# A minibinder against a DUF6048 family protein from Tunicatimonas

The target was a DUF6048 family protein from Tunicatimonas, possibly a single domain of it.

Target sequence: MRKLLLSSVIIWLSGITLLHAQVVDSLDEVGKYEPLALRVGVSLNNIIENLSRSNDTKYGFQADAVFGRYMLAAEYGKAEITRTTDPLGTNQIPYQYSSQGWFFRVGPDVNLLVNQAKTSFRADTDIIFFGLRLGHARVTDAMTLQTQDDTFSSNGNNNGFWESQTITVQNKGLGVTWVEMTAGMKVQLYRNIFMGYNLRYKFGRTFNQKQSLIPYMVPGFGKGENKNSFGFDYYLFYRIPFRK

Starting binder, 76 residues: SEEMKKILEIIKQMAKDFKARTEPLLAKAKKKYAEALKAGDMKKIQKYFNAVLYHGDNIHDANVLIEVIEELIPLV

The two are predicted to dock like this:
């Protein structure tokens, strides 16, 4: 576990170092008929989170397609978390939270280096971009409470410990929608392999149905109680070569 | 490199400081959750239950970060 976490941090730091070395990109003229380029990638930060928390399972995928100075990005992911906690500071009444769901994001990017790039807009070019996303998630979550019955012994002279009452509040397939701005970069590491980074500002979080509880975790967004959320994601991409 | 070790020590101390600031917030959230549970106020129960989860997760993440940094320092 710890050695895998160390490897993940080293990979992340290496990507930052490579970014500094490649920030000074060559300046290339933009071709008006740039062909479509496609990259597909997996979220590395979600994998690292899964290793740090054995009860969490998160996946994220991104694909982008290049159309001149613009790109169209689509992202899909799943998340499942479980939390068992003792919020009262005792160990006699366990409380549980579970959440699972999926999300997608879709939206355009603009390549900020396009007027300074000498090469075509092929997917093998390092880029700095700004983009917008429309995000949507479906979440099924539940909060389980157990009451210790000593306060409610009027229902009987129980010690309360083996007759706890379970209360469950849940959302079933709650829709959540938001908008985000993203800025980031994609850096070629080797041939068809790219490292991608997204800084995200997410806002306008809206529940599409009446919620039974405010979800603790919304896949792809963050804490459900927040209307704004900041994010940072990093990806390993593979470029799919369509042409020679 | 010595510069990387200095950076790692700074980040480690920031994580420790963050953890120390978060622990009283967790304790406060637990207290307010207990008060909400006694009052039967489901809206506040949900609010403060989520706050307990949030602060607990922040402390866990800080501990993981501290542990990873402590493993990295001798390798740098």
């Amino acid at each position: 576990m710890r050695k895998l976490l160390l490897s993940s941090v080293i990979i992340w730091l290496s990507g930052i170092t490579l970014l500094h070395a490649q920030v000074v990109d060559s300046l290339d003229e933009v071709g008006k008929y740039e062909p479509l380029a496609l990259r597909v990638g997996v979220s590395l930060n979600n994998i690292i989170e899964n290793l740090s928390r054995s009860n969490d399972t998160k996946y994220g995928f991104q694909a982008d397609a290049v159309f001149g100075r613009y790109m169209l990005a689509a992202e899909y992911g799943k998340a499942e978390i479980t939390r068992t906690t003792d919020p009262l500071g005792t160990n006699q009444i366990p409380y549980q939270y579970s959440s699972q769901g999926w999300f997608f994001r879709v939206g355009p990017d603009v390549n900020l280096l396009v007027n300074q790039a000498k090469t075509s807009f092929r997917a093998d070019t390092d880029i700095i971009f700004f983009g917008l996303r429309l995000g949507h998630a479906r979440v099924t979550d539940a909060m389980t409470l157990q009451t210790q019955d000593d306060t409610f012994s009027s229902n009987g002279n129980n010690n309360g410990f083996w007759e706890s009452q379970t209360i469950t509040v849940q959302n079933k397939g709650l829709g959540v929608t938001w908008v985000e701005m993203t800025a980031g970069m994609k850096v070629q590491l080797y041939r068809n392999i790219f490292m991608g980074y997204n800084l995200r500002y997410k806002f306008g979080r809206t529940f599409n149905q009446k919620q039974s509880l405010i979800p603790y975790m919304v896949p792809g967004f963050g804490k459900g109680e927040n209307k704004n959320s900041f994010g940072f994601d990093y990806y390993l991409f593979y470029r799919i070569p369509f042409r020679k | 490199s010595e510069e990387m070790k200095k950076i790692l020590e700074i980040i480690k101390q920031m994580a420790k400081d963050f953890k120390a600031r978060t622990e009283p917030l967790l304790a406060k959230a637990k207290k307010k959750y207990a008060e909400a549970l006694k009052a039967g106020d489901m809206k506040k129960i949900q609010k403060y239950f989520n706050a307990v989860l949030y602060h607990g997760d922040n402390i866990h993440d800080a501990n993981v970060l501290i542990e990873v940094i402590e493993e990295l320092i001798p390798l740098v």

All structures and binding outcomes here were computed, and none was checked by experiment.

The binder sat on the target mainly through helix 2. Its F49 and L53 lay against a largely aromatic patch formed by target Y95, Y97, M143 and Y216. Further along, binder D57 formed salt bridges with target R53 and R83, and binder D61 with target R53. Helix 1 rested against target P87 and Y95. Each mutant was compared with the parent sequence, meaning the best design up to that point.

## Helix 2 and the surface around target Y216

The first mutant changed L to R at position 53 and H to F at position 60. The leucine had nestled against target R83, Y97 and Y216, and the histidine had hydrogen-bonded to the backbone of target S52. Carrying both, the binder was severely impaired in predicted binding, and the parent stayed. No reliable pose emerged. A positive charge beside target R83 may have been unwelcome, though the mutations could not be separated.

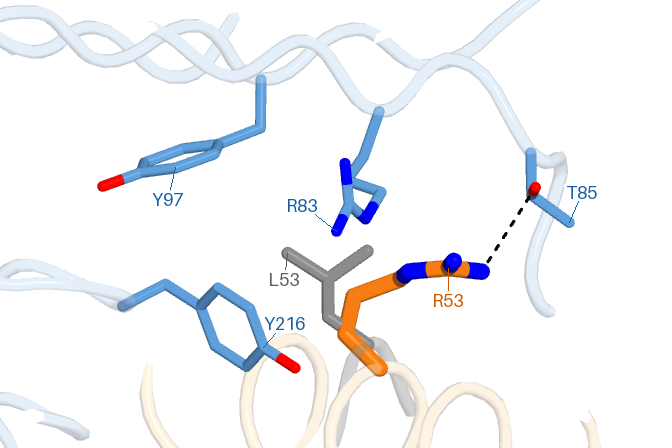
L to R at position 53, with the old side chain gray, the new one orange, and target R83, T85, Y97 and Y216 blue. Throughout, dashed lines are the polar contacts of just the one model drawn; a bond that most other predictions lack is treated as absent in the text.

Next came Q to N at position 46 and Y to D at position 54. The glutamine had touched target M143 and L213, while the tyrosine had leaned on target K223 and made a backbone hydrogen bond to target Y216. With these, the binder was expected to bind more tightly, and it became the parent. Binder N46 hydrogen-bonded to the backbone of target I214, and binder D54 formed a salt bridge with target K223. Both short side chains had found polar partners, and either could explain the gain.

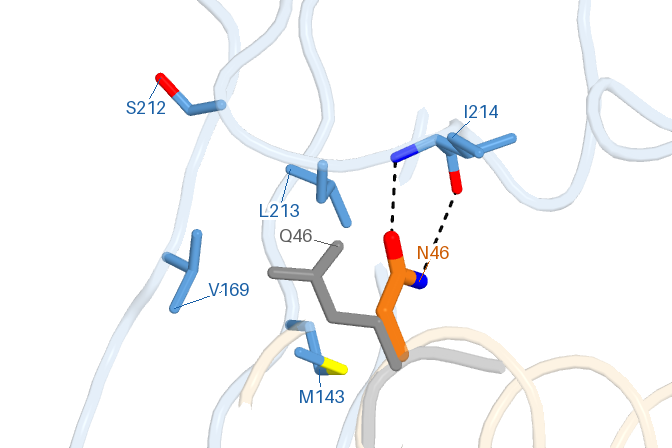
Q to N at position 46, near target M143, L213 and I214.

## The edges of the contact surface

Y to R at position 33 was paired with G to R at position 56. The tyrosine had lain against target P87, L88 and Y95, and the glycine had no lasting contact. For this mutant, predicted affinity rose, and it became the parent. Binder R33 kept Y95, while binder R56 reached target D86 and hydrogen-bonded to target Y95 and the backbone of T84. Contacts with target P87 disappeared, but binder L37 and M42 met target I93 and I167. The long arginine replacing glycine plausibly helped, as might the repacking.

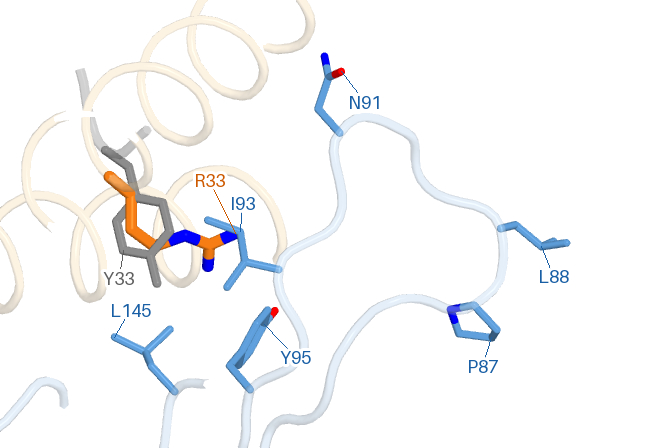
Y to R at position 33, near target P87, L88, I93 and Y95.

D to E at position 54 came with L to R at position 65. The aspartate had paired with target K223, and the leucine had no steady partner. The computed verdict was impairment, so the parent stayed. Binder E54 touched K223 without a salt bridge and made a backbone hydrogen bond to target Y216, while R65 found no partner. The pose shifted and binder F49 left target Y97. The longer acid may have suited the lysine's position less well.

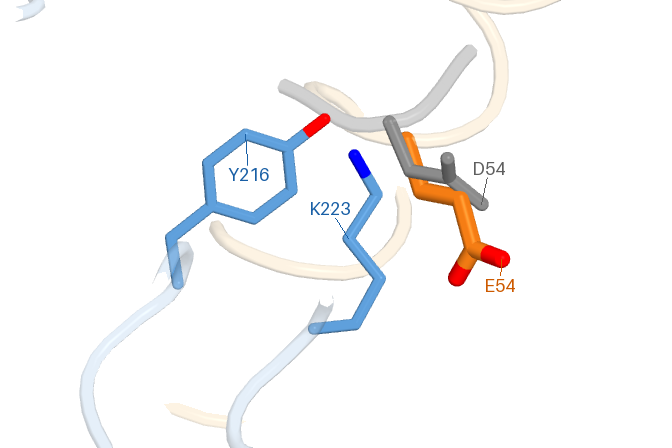
D to E at position 54, beside target Y216 and K223.

## Helix 1 and the start of helix 2

Another mutant changed I to L at position 45 and L to M at position 65. The isoleucine had only grazed target M143 and L145, and position 65 was free of steady contacts. Following these mutations, the binder was predicted to bind about as strongly as before, and the parent was kept. Binder L45 settled against target L145, but binder M42 lost target I167, perhaps an even trade. M65 remained unengaged.

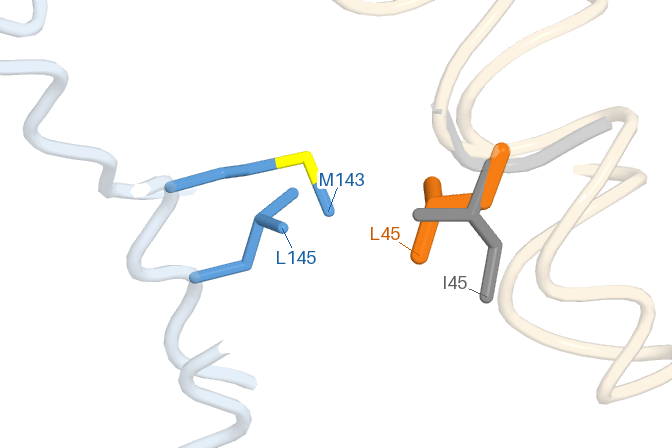
I to L at position 45, beside target M143 and L145.

K to Y at position 38 was combined with F to Q at position 49. The lysine had no regular partner, whereas the phenylalanine had touched target Y95, Y97, M143 and L145. One would expect this mutant to bind about as tightly as the parent, which was retained. Binder Q49 kept only Y95 and M143, and Y38 stayed unengaged. Binder R33 picked up target I93 and L145, possibly compensating for the missing ring.

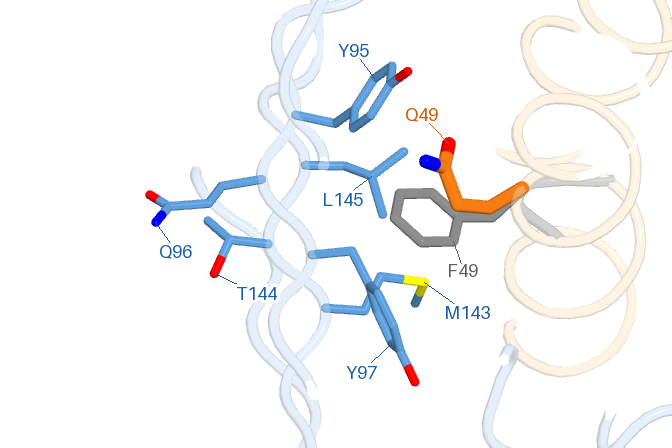
F to Q at position 49, among target Y95, Y97, M143 and L145.

L to N at position 37 came with I to E at position 45. The leucine had rested on target I93, and the isoleucine had brushed target M143 and L145. Carrying these, the binder was impaired in modelled binding and was set aside. Both new residues hydrogen-bonded to target Y95, and N37 also to the backbone of target Q146, but the contacts with target I93 and I167 were gone. The new bonds probably did not repay the cost of drawing polar groups out of water onto a greasy surface.

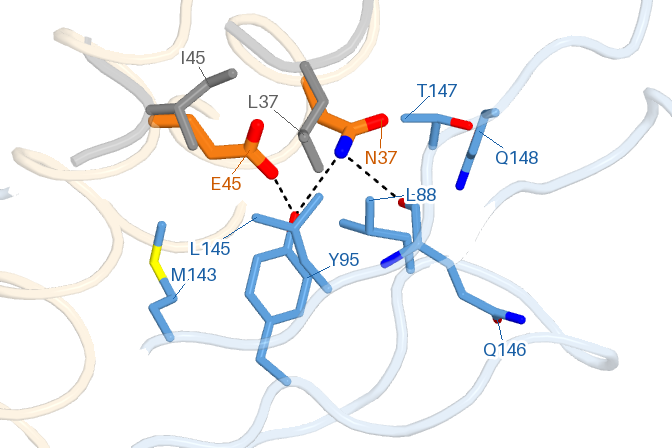
L to N at position 37 and I to E at position 45, near target Y95, M143, L145 and Q146.

R to L at position 33 was tried with N to L at position 50. The arginine had touched target Y95, while the asparagine had met target Y216 and hydrogen-bonded to the backbone of target I214. The binder was expected to bind about as tightly, leaving the parent in place. Binder L33 moved to target I93 and L145, and L50 lay against target I214, Y216 and E225. Added packing may have offset the lost hydrogen bond.

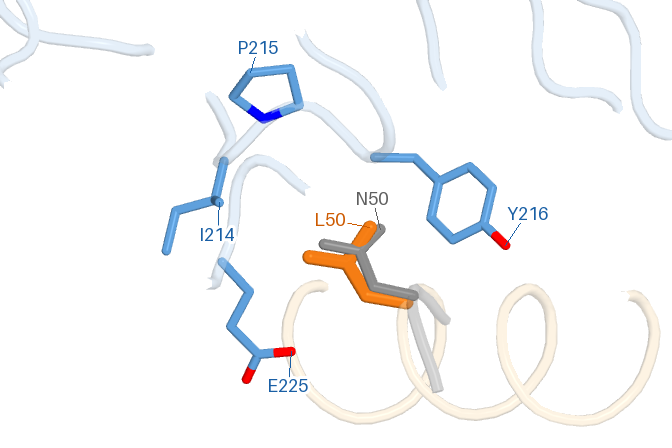
N to L at position 50, near target I214, Y216 and E225.

F to Y at position 18 accompanied K to R at position 47. The phenylalanine had no steady target contact, and the lysine had skimmed target E225. Predicted affinity stayed about level, and the parent was kept. Binder Y18 just brushed target M1, and R47 skimmed E225 as before. Both conservative mutations were probably too peripheral to matter.

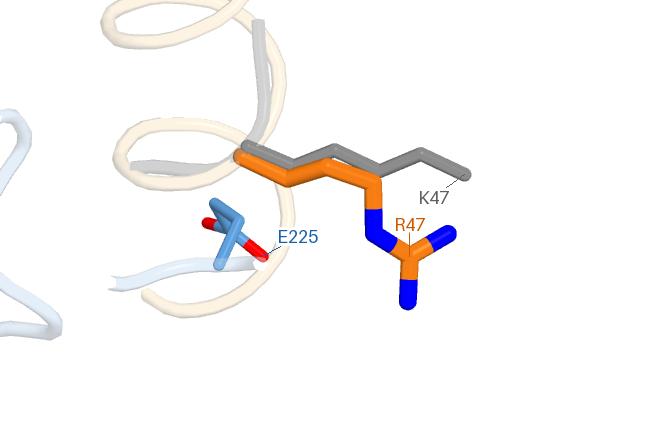
K to R at position 47, near target E225.

## Binder position 53 and the target tyrosines

F to M at position 49 was paired with L to K at position 53. Both old residues had touched target Y95 and Y97, the phenylalanine also reaching target M143 and L145, and the leucine target R83 and Y216. The computed verdict was severe impairment, and the parent stayed. The mutant could not be placed reliably. As with arginine earlier, a positive charge near target R83 was a plausible cause, though methionine may have contributed.

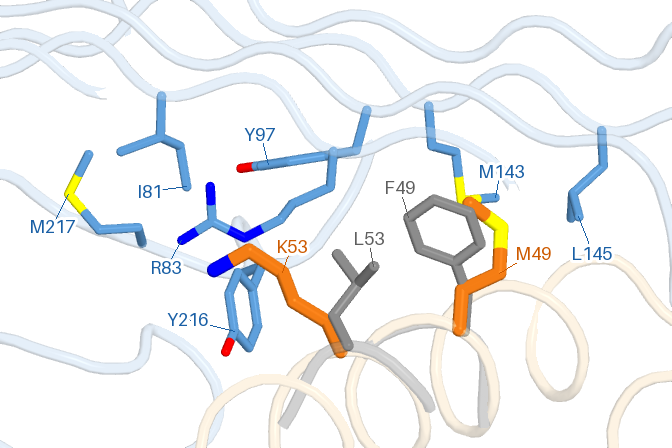
F to M at position 49 and L to K at position 53, laid onto the parent's pose near target R83, Y97, M143 and Y216.

K to A at position 47 came with L to V at position 53. The lysine had grazed target E225, and the leucine had spanned target R83, Y95, Y97 and Y216. Following these mutations, the binder was predicted to bind much more weakly and was dropped. Binder A47 still grazed E225, but V53 reached only R83 and Y216, and binder R56 lost its hydrogen bond to target Y95. Valine was probably too short for the site, and it also favors helices less than leucine.

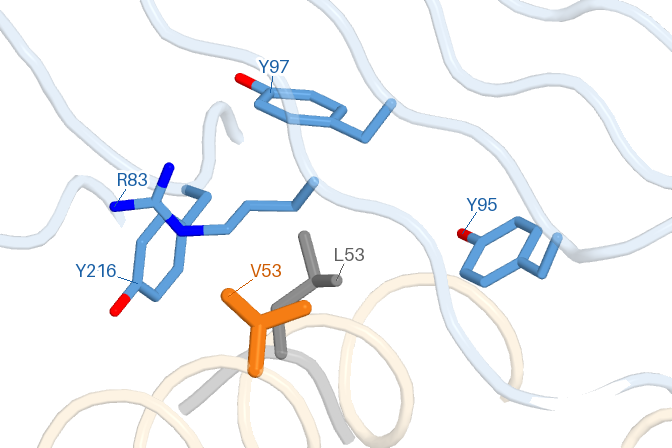
L to V at position 53, among target R83, Y95, Y97 and Y216.

R to L at position 33 returned with L to F at position 53. Both old residues had touched target Y95, the leucine from within its tyrosine-lined site. One would expect this mutant to bind more weakly than the parent, which was retained. Binder L33 met target L88 and Y95, while F53 left Y95 and spread onto target T84 and T85. Binder R56 switched its hydrogen bond from Y95 to T85, and binder L37 lost target I93. The larger ring may have disturbed the surrounding fit.

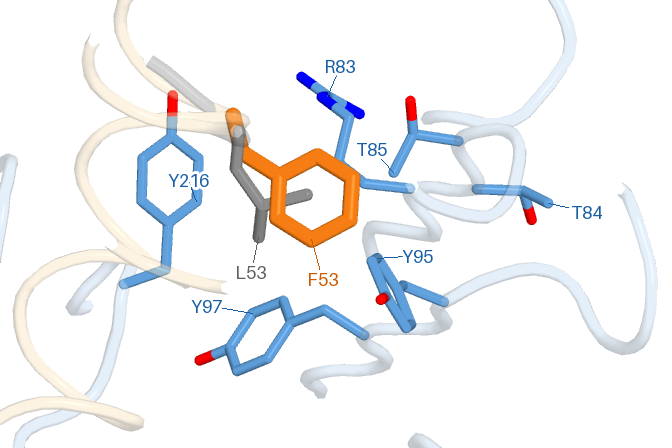
L to F at position 53, near target R83, T84, T85, Y95, Y97 and Y216.

I to V at position 45 was combined with L to Y at position 53. The isoleucine had lightly touched target M143 and L145, and the leucine had sat between target R83 and the tyrosines. Carrying these, the binder was impaired in predicted binding and was not kept. Binder V45 behaved like isoleucine, but Y53 missed target Y95, and binder F49 lost target Y97. Again, a ring seemed to fit less well than leucine.

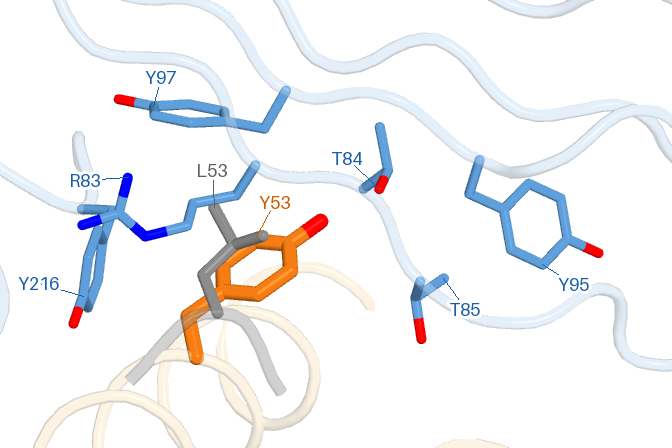
L to Y at position 53, near target R83, Y95, Y97 and Y216.

## Binder position 33 and the target arginines

R to L at position 33 was next paired with H to F at position 60. The arginine had touched target Y95, and the histidine had leaned on target R53 while hydrogen-bonding to the backbone of target S52. The binder was expected to bind about as tightly, so the parent stayed. Binder L33 met target I93, and F60 kept target R53 without the hydrogen bond. That bond seemed dispensable, pointing toward position 53 as the trouble in the first mutant.

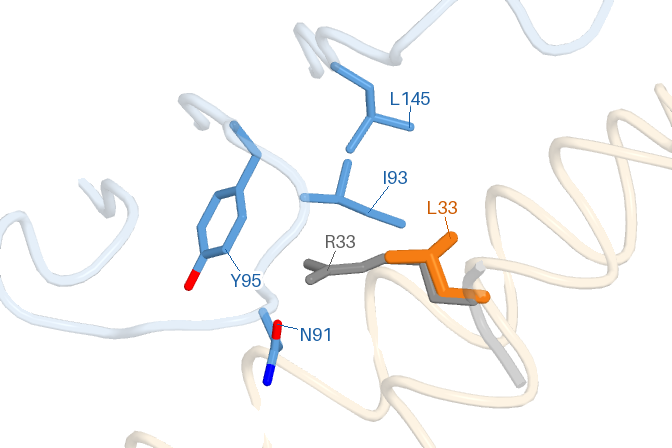
R to L at position 33, near target I93, Y95 and L145.

R to E at position 33 came with D to N at position 57. The arginine had rested on target Y95, while the aspartate had formed salt bridges with target R53 and R83 and a hydrogen bond to target Y216. Predicted affinity fell sharply, and the parent was kept. Binder E33 still touched Y95 and N57 hydrogen-bonded to the aspartate's partners, but the salt bridges were gone, as was binder L53's backbone bond to target Y216. Losing the charge between the arginines was the likely cost, although E33 could have added to it.

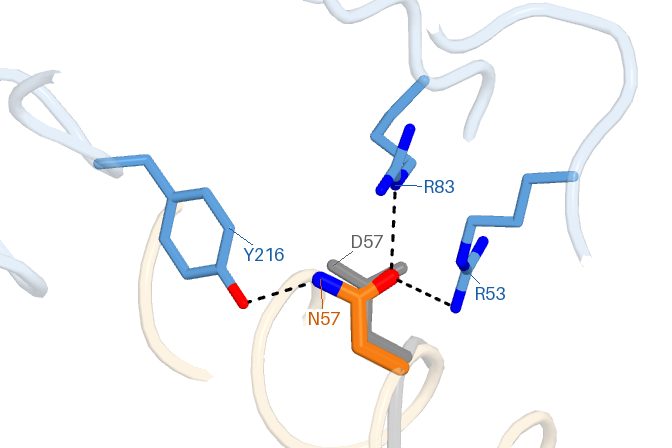
D to N at position 57, beside target R53, R83 and Y216.

## The interface as a whole

The best design carried Y to R at position 33, Q to N at position 46, Y to D at position 54 and G to R at position 56. Its modelled interface was confident, and its predicted binding was far better than the starting design's.

Final sequence: SEEMKKILEIIKQMAKDFKARTEPLLAKAKKKRAEALKAGDMKKINKYFNAVLDHRDNIHDANVLIEVIEELIPLV

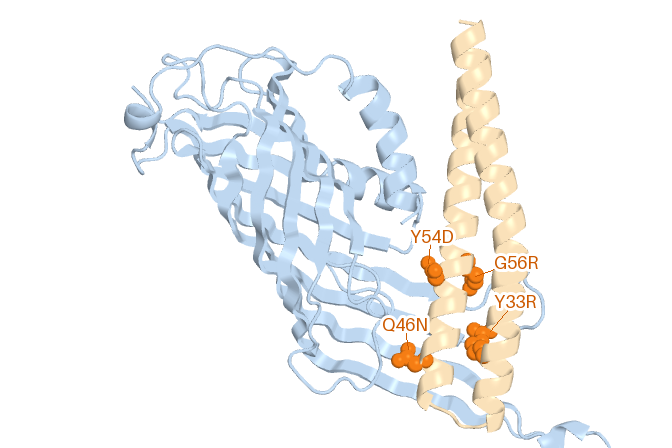
The final complex, with the target pale blue, the binder pale orange, and side chains that differ from the start as orange spheres.

Because mutations came in pairs, preferences at single positions remain inferences. The predictions favored leucine at binder position 53, against target R83, Y95, Y97 and Y216, and every mutant with a positive, smaller or aromatic residue there fared worse. They also favored aspartate at 57, between target R53 and R83, and at 54, facing target K223. Asparagine at 46 and arginine at 56, both bonding to target backbone, were part of the predicted gains. Binder D61 also paired with target R53 but was never varied.

Binder positions 33, 49, 50 and 60 each tolerated a substitution, despite touching the target. The predictions argued against making 37 and 45 polar together, lengthening the acid at 54, neutralizing 57, and above all replacing the leucine at 53.